Researcher: This site mixes exposed leucines with charged side chains on a helix, beside a strand whose backbone offers hydrogen bonds. A binder has to cover the greasy parts while giving the polar groups partners. The target is a ribosomal protein eL8/eL30/eS12/Gadd45 domain-containing protein from Bacillota, and the binder is a nanobody, numbered sequentially rather than by an antibody scheme.

Target sequence: MINQTTKILQLLGLIRRAGQLVTGEGDVIKAMQQQQTRLVFLAADAGAATQKKFRDKANTYQVTLCEDFTRLELSQALGQSRSSVAITQAGFTKKLLQLLEQTN

Starting nanobody: QVQLVESGGGVVQPGRSLRLSCAASGFTLSGYNIGWYRQAPGKQRELVARIITQIDDTNYADSVKGRFTISRDNSKNTMYLQMNSLKPEDTAVYYCAARSFNYRRNRKEHWGQGTQVTVSS

Computed backbone of the complex, before any changes:
Amino acid sequence: MINQTTKILQLLGLIRRAGQLVTGEGDVIKAMQQQQTRLVFLAADAGAATQKKFRDKANTYQVTLCEDFTRLELSQALGQSRSSVAITQAGFTKKLLQLLEQTN
Amino acid sequence: QVQLVESGGGVVQPGRSLRLSCAASGFTLSGYNIGWYRQAPGKQRELVARIITQIDDTNYADSVKGRFTISRDNSKNTMYLQMNSLKPEDTAVYYCAARSFNYRRNRKEHWGQGTQVTVSS
């Protein structure tokens, strides 16, 4: 059986292959500032200063922040080492939020 | 000081309607995703209806689609469940819940104590 956590991580991989997300801390923060994203993932094991920065930015720009996945989980889903991801397509955002609400 | 309080439950005959209310105090409901859940005796708690506020997305369990409607009134800080065409299978304790927009360990969520709905002849 595939649980909702696995479905979320698999979908992140699909979204990456479709070119509908951005990664890299600077590019993710820019995407929030420019209203290009409504949903950001930040590694659960990010340092406290990074957590504070992302939480403050997400609050300021009204972006939903998901901190449920470790850097290892995000990196495996995306096929490269990443600690933050911004989803840039509305349909994928809706599907991810539906899955996250089922899990949480 | 923070709480959700359900009201409007009771015993009704099949085919009748009930409206459940869930008033929030100590926090602002508009800042949360909201939902109604139910648990029948001997069964696991199940989602009945929810609104994902960030994307204005409403979802219902298949067993209640077309009969139940979730709504909210932000001016009264209250969510509602309108239950029409009630069936004996709808008998359960109904809980309202509010969950924060941020997904992390220790995600803020609030649950009501539950209100009994019994549908029988």
């Amino acid at each position: 059986m595939i649980n909702q956590t696995t479905k979320i991580l698999q979908l992140l991989g699909l979204i990456r292959r479709a070119g509908q997300l951005v990664t890299g801390e600077g590019d993710v923060i820019k995407a929030m500032q420019q209203q290009q994203t409504r949903l950001v993932f930040l590694a659960a094991d990010a340092g406290a200063a990074t957590q504070k920065k992302f939480r403050d930015k997400a609050n300021t720009y009204q972006v939903t922040l998901c901190e449920d996945f470790t850097r290892l989980e995000l990196s495996q889903a995306l096929g490269q080492s990443r600690s933050s991801v911004a989803i840039t397509q509305a349909g994928f955002t809706k599907k991810l939020l539906q899955l996250l609400e089922q899990t949480n | 000081q923070v709480q959700l309080v359900e009201s409007g439950g009771g015993v009704v005959q099949p085919g009748r309607s009930l409206r459940l209310s869930c008033a929030a105090s100590g926090f602002t409901l508009s800042g949360y995703n909201i939902g109604w859940y139910r648990q029948a005796p001997g069964k696991q708690r199940e989602l009945v209806a929810r609104i994902i506020t960030q994307i204005d997305d409403t979802n219902y369990a298949d067993s209640v689609k077309g009969r139940f409607t979730i709504s909210r009134d932000n001016s009264k800080n209250t969510m509602y469940l309108q239950m029409n065409s009630l069936k004996p299978e709808d008998t359960a304790v109904y809980y309202c819940a509010a969950r924060s927009f941020n997904y992390r360990r220790n995600r803020k969520e609030h649950w009501g104590q539950g209100t009994q709905v019994t549908v029988s002849s």

Modeller: Every structure and binding effect discussed here is computed, and none is measured.

Researcher: In the binder's CDR3 loop, Arg99 hydrogen-bonds to the backbone of target Asn104. Does Arg99→Gln outperform the starting design?

Modeller: No, it is predicted to bind far worse. No reliable pose emerges, so I can only infer that arginine's reach or charge matters.

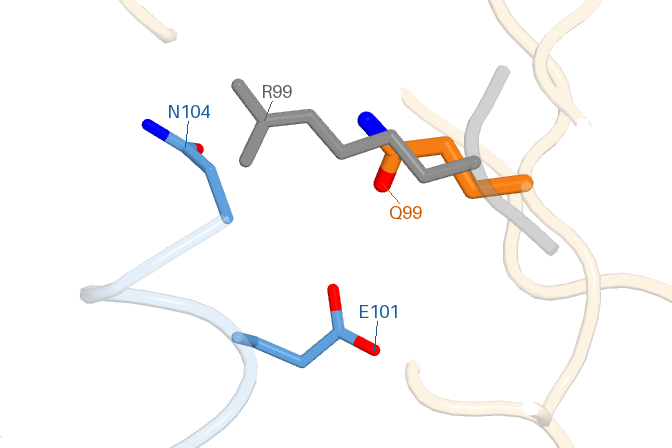
Arg99→Gln near target Glu101 and Asn104, with the old side chain gray, the new one orange and target residues blue. Dashes in these pictures mark polar contacts in a single prediction; the text counts only contacts that most of the models share.

Researcher: Binder Tyr103 pairs its backbone with target Leu65 and Glu67, hydrogen-bonds to Glu101, and rests against Thr64, Cys66, Leu100 and Asn104. Could Tyr103→His with Arg99→Tyr weaken the interaction?

Modeller: Yes, weaker binding is expected. Tyr99 finds no stable partner. His103 bonds to target Asp68 but loses the Glu67 and Glu101 bonds. Either mutation could be responsible.

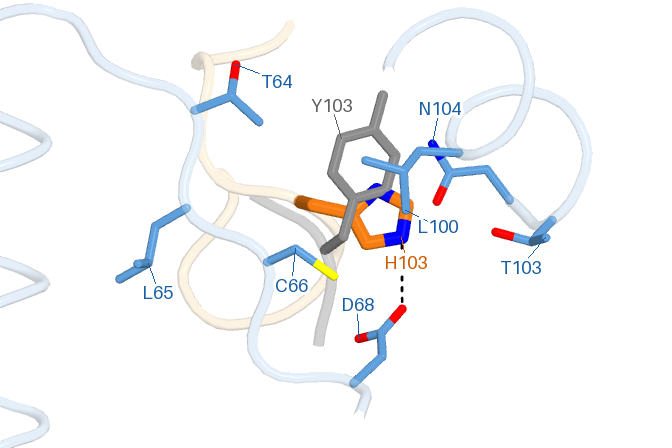
Tyr103→His beside target Leu65, Cys66, Asp68 and Leu100.

Researcher: In CDR2, Asp57 forms a salt bridge with target Lys94 and a hydrogen bond with Gln98. Does Asp57→Glu lose or gain affinity?

Modeller: It gains predicted affinity and becomes the best design so far. The longer Glu57 keeps the Gln98 bond and lies against that residue, but gives up the salt bridge, so the contacts don't clearly explain the gain.

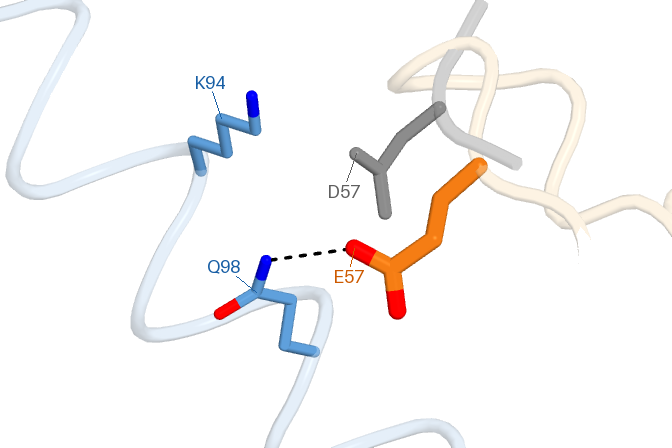
Asp57→Glu with target Lys94 and Gln98.

Researcher: Glu57→Asp shortens that partner of target Gln98, while Tyr103→Leu removes the ring between the target's strand and helix. Does this mutant beat the best design so far?

Modeller: No, its computed binding is much poorer. Asp57 still bonds to Gln98, but of tyrosine's partners Leu103 keeps only target Leu100. Lost strand pairing may contribute, though the mutations aren't separated.

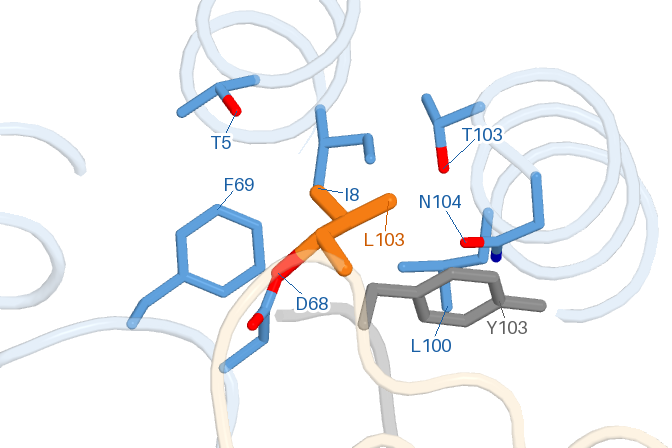
Tyr103→Leu near target Asp68, Phe69 and Leu100, with the old binder laid onto the new pose.

Researcher: Binder Arg99 touches target Asn104, and binder Asn102 hydrogen-bonds to the backbone of target Leu65. Could Arg99→Leu with Asn102→Tyr weaken binding?

Modeller: Yes, that is the prediction. Leu99 only grazes target Glu101, and Tyr102 leans on Leu65 without the bond. Together they probably sacrifice useful polar interactions.

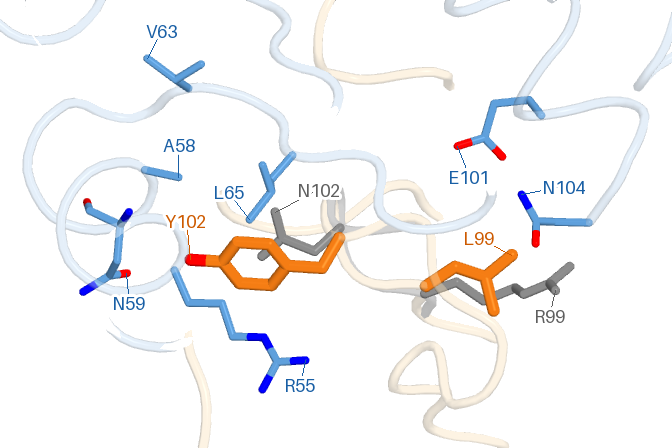
Asn102→Tyr and Arg99→Leu with target Asn59, Leu65, Glu101 and Asn104.

Researcher: Binder Gln54 hydrogen-bonds to target Thr64 and touches Leu97, while binder Phe101 brushes target Thr64 and Leu65. With Gln54→Val and Phe101→Ala, does affinity fall or rise?

Modeller: Modelled affinity rises, and both mutations carry forward. Val54 sits against target Arg38 and Thr64, and the backbone of Ala101 bonds to Thr64. Smaller side chains may let the loops settle against the strand, but neither can take the credit alone.

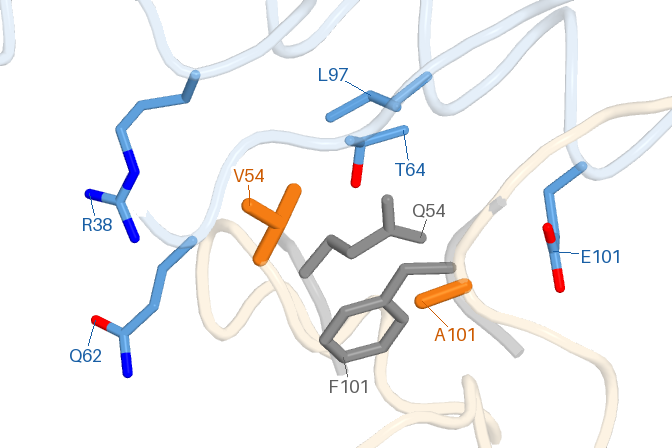
Gln54→Val and Phe101→Ala near target Arg38, Thr64 and Leu97.

Researcher: Asn33 in CDR1 and Tyr103 in CDR3 both hydrogen-bond to target Glu101. Does Asn33→His with Tyr103→Gln outperform the best design so far?

Modeller: No, it falls far short in the prediction. The pose shifts, leaving His33 scarcely touching target Glu101 and Gln103 just reaching target Asn59. The original pair may help hold the nanobody in register.

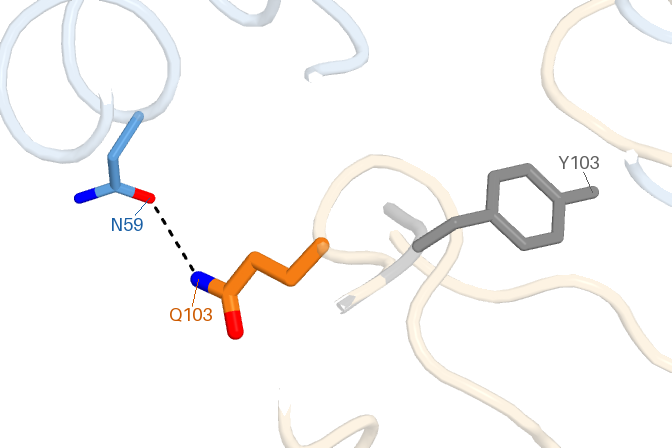
Tyr103→Gln near target Asn59, with the old binder laid onto the new pose.

Researcher: Binder Asn33 bonds to target Glu101, and binder Glu57 now engages both Lys94 and Gln98 on the helix. Could Asn33→Gln with Glu57→Asn loosen the interaction?

Modeller: Yes, a large weakening is expected. Gln33 touches Glu101 without bonding, and neutral Asn57 hardly meets Lys94 or Gln98. Losing polar links at both places is a plausible cause.

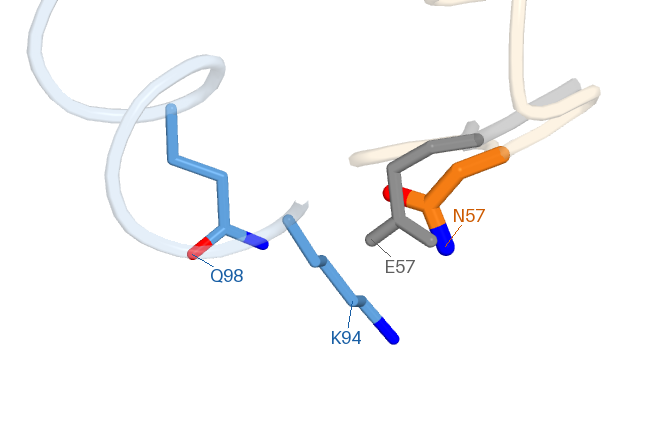
Glu57→Asn with target Lys94 and Gln98.

Researcher: In CDR3, Arg107 makes a salt bridge with target Glu101 and touches Asn104, both also partners of binder Tyr103. Does Tyr103→Trp with Arg107→Pro lose or gain affinity?

Modeller: It loses a great deal of predicted affinity, and its pose is uncertain. Tryptophan may crowd the site, while proline removes a charge and constrains the loop, but there are no dependable contacts to check.

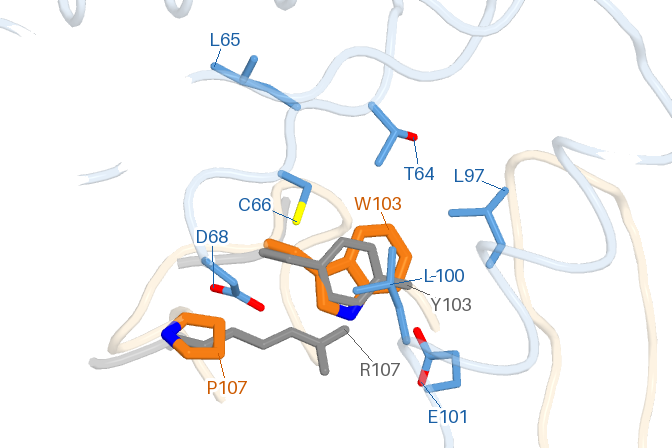
Tyr103→Trp and Arg107→Pro with target Cys66, Leu100 and Glu101.

Researcher: Binder Arg99 holds the backbone of target Asn104. Does Arg99→Tyr alone improve on the best design so far?

Modeller: No, computed binding is far weaker. Tyr99 loses that bond and merely skims target Glu101. A rigid, neutral ring probably cannot replace a flexible, positive hydrogen-bond donor here.

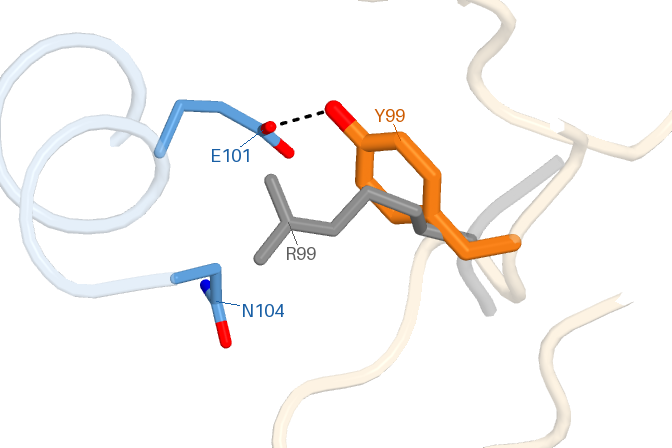
Arg99→Tyr beside target Glu101 and Asn104.

Researcher: Gly31 in CDR1 has no lasting contact, while binder Glu57 pairs with target Lys94 and Gln98. Could Gly31→Arg with Glu57→Asp weaken binding?

Modeller: Unlikely; the pair is predicted to strengthen it, and both carry forward. Arg31 reaches target Asn59 with a hydrogen bond, and Asp57 keeps the contacts glutamate makes. The added bond may explain the gain, although no mutant isolates it.

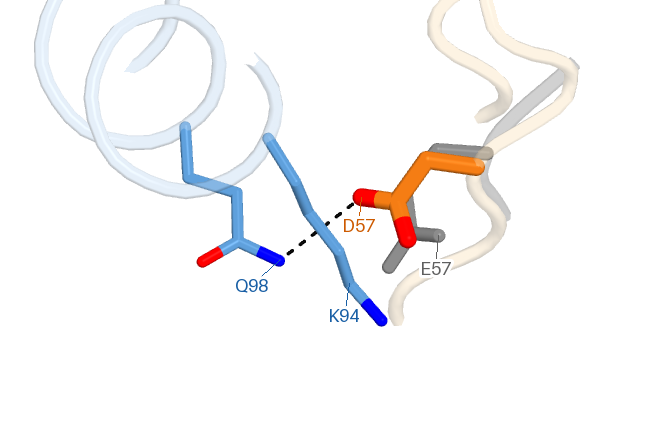
Glu57→Asp with target Lys94 and Gln98.

Researcher: Asn106 in CDR3 has no regular partner on the target. Does Asn106→Asp cost or add affinity?

Modeller: Neither, by the prediction, so asparagine stays. Asp106 also makes no lasting contact, which probably explains why the new charge matters little.

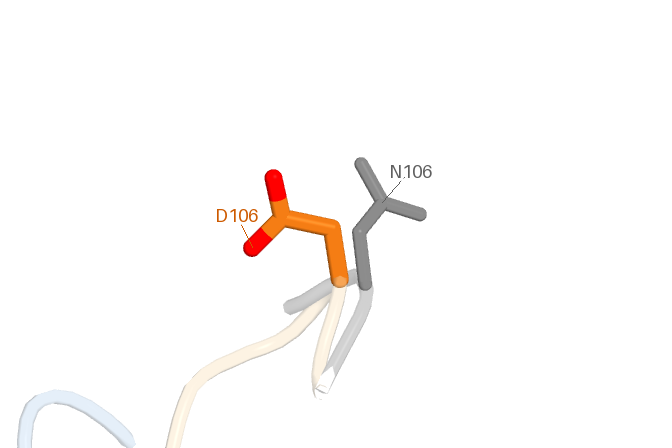
Asn106→Asp, with no target residue close enough to be drawn.

Researcher: Binder Ala101 bonds through its backbone to target Thr64, and binder Tyr103 pairs with the same strand. Does Ala101→Ser with Tyr103→Leu outperform the best design so far?

Modeller: No, it is expected to bind much less well. Ser101 loses the Thr64 bond. Leu103 keeps the strand pairing and touches target Cys66 and Leu100, but loses Glu101, suggesting that backbone pairing isn't enough.

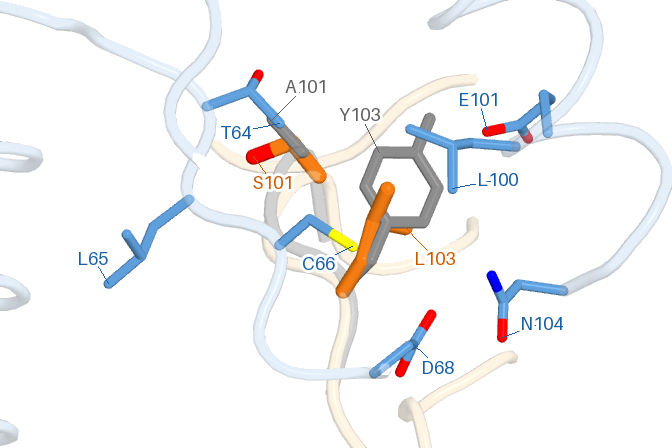
Tyr103→Leu and Ala101→Ser near target Thr64, Cys66, Leu100 and Glu101.

Researcher: In CDR3, Arg104 forms a salt bridge with target Glu67 but also lies against the target's positive Arg55. Could Arg104→Gln weaken the interaction?

Modeller: Unlikely; modelled binding stays similar, and arginine is retained. Gln104 makes a backbone hydrogen bond to target Asp68 instead. Losing an attraction and a repulsion together may roughly cancel out.

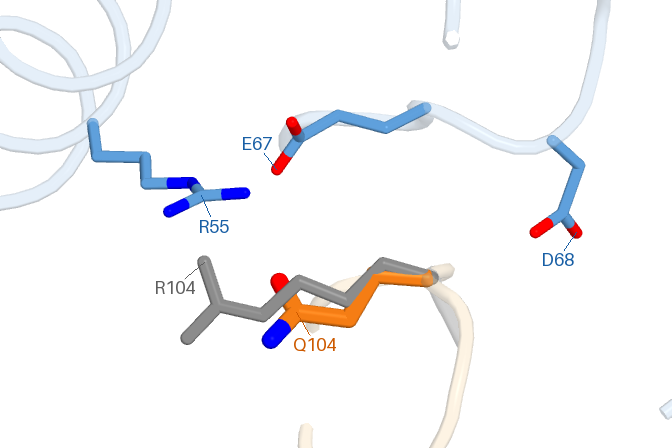
Arg104→Gln with target Arg55, Glu67 and Asp68.

Researcher: Ile52 in CDR2 rests on target Leu97, Gln98 and Glu101. Does affinity fall or rise with Ile52→Lys?

Modeller: Predicted affinity falls sharply, with no trustworthy pose. Despite the nearby glutamate, this spot probably needs nonpolar packing, and burying lysine's charge would be costly.

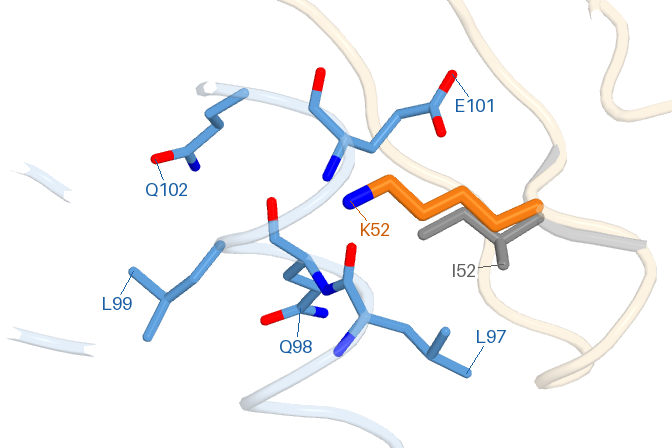
Ile52→Lys near target Leu97, Gln98 and Glu101, with the mutant laid onto the earlier design's pose.

Researcher: Binder Asp57 holds target Lys94 and Gln98, and binder Tyr103 spans strand and helix. Does Asp57→Glu with Tyr103→Val beat the best design so far?

Modeller: No, it is computed to be far worse. Glu57 keeps only Gln98. Val103 still pairs with the strand but misses target Thr64, Glu101 and Asn104. Since Asp57→Glu alone helps in an earlier background, the short valine is the likelier cause.

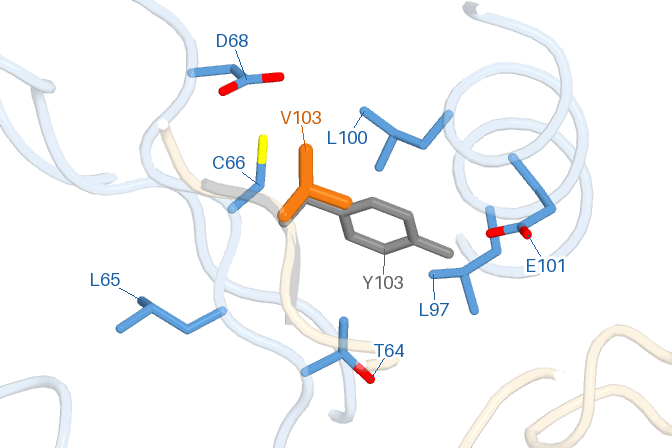
Tyr103→Val beside target Cys66, Asp68, Leu100 and Glu101.

Researcher: Binder Arg31 bonds to target Asn59, and binder Tyr103 to target Glu101 and the strand. Could Arg31→Phe with Tyr103→Met weaken binding?

Modeller: Yes, the predicted loss is large. Phe31 has no steady partner. Met103 keeps the strand pairing and touches target Cys66, Leu100 and Glu101, but has no hydroxyl to offer. Both missing side-chain hydrogen bonds may contribute.

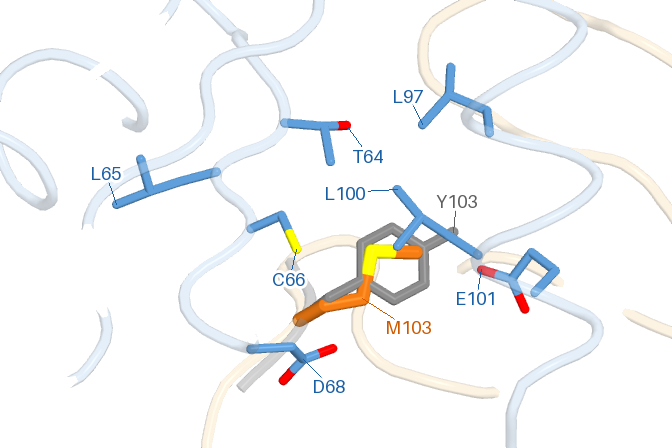
Tyr103→Met near target Leu65, Cys66, Leu100 and Glu101.

Researcher: Which design is best overall?

Modeller: The one carrying Gly31→Arg, Gln54→Val and Phe101→Ala, with position 57 back at aspartate. It is predicted to bind far better than the start, with a confidently modelled interface.

Its sequence: QVQLVESGGGVVQPGRSLRLSCAASGFTLSRYNIGWYRQAPGKQRELVARIITVIDDTNYADSVKGRFTISRDNSKNTMYLQMNSLKPEDTAVYYCAARSANYRRNRKEHWGQGTQVTVSS

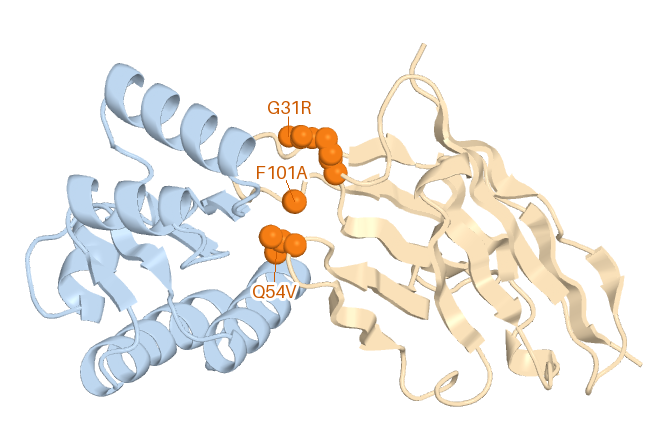
The whole final complex, with the target pale blue, the binder pale orange and side chains that differ from the start as orange spheres.

Researcher: What does this target want from a binder?

Modeller: The predictions favor surrounding target Glu101 with hydrogen-bond donors and positive charge, from binder Asn33, Arg99, Tyr103 and Arg107. Tyr103 also links the helix to the strand, and every mutant replacing it fares worse, though each carries a second mutation. Nonpolar Ile52 and Ile55 cover target Leu97, and an acidic residue at binder position 57 suits target Lys94 and Gln98.

Around that core, the predictions favor the binder's small Val54 and Ala101 as a pair, and Arg31 alongside Asp57, while Gln104 and Asp106 are tolerated. They argue against lysine at binder position 52, neutral replacements for Arg99, and giving up the ring and hydroxyl of Tyr103.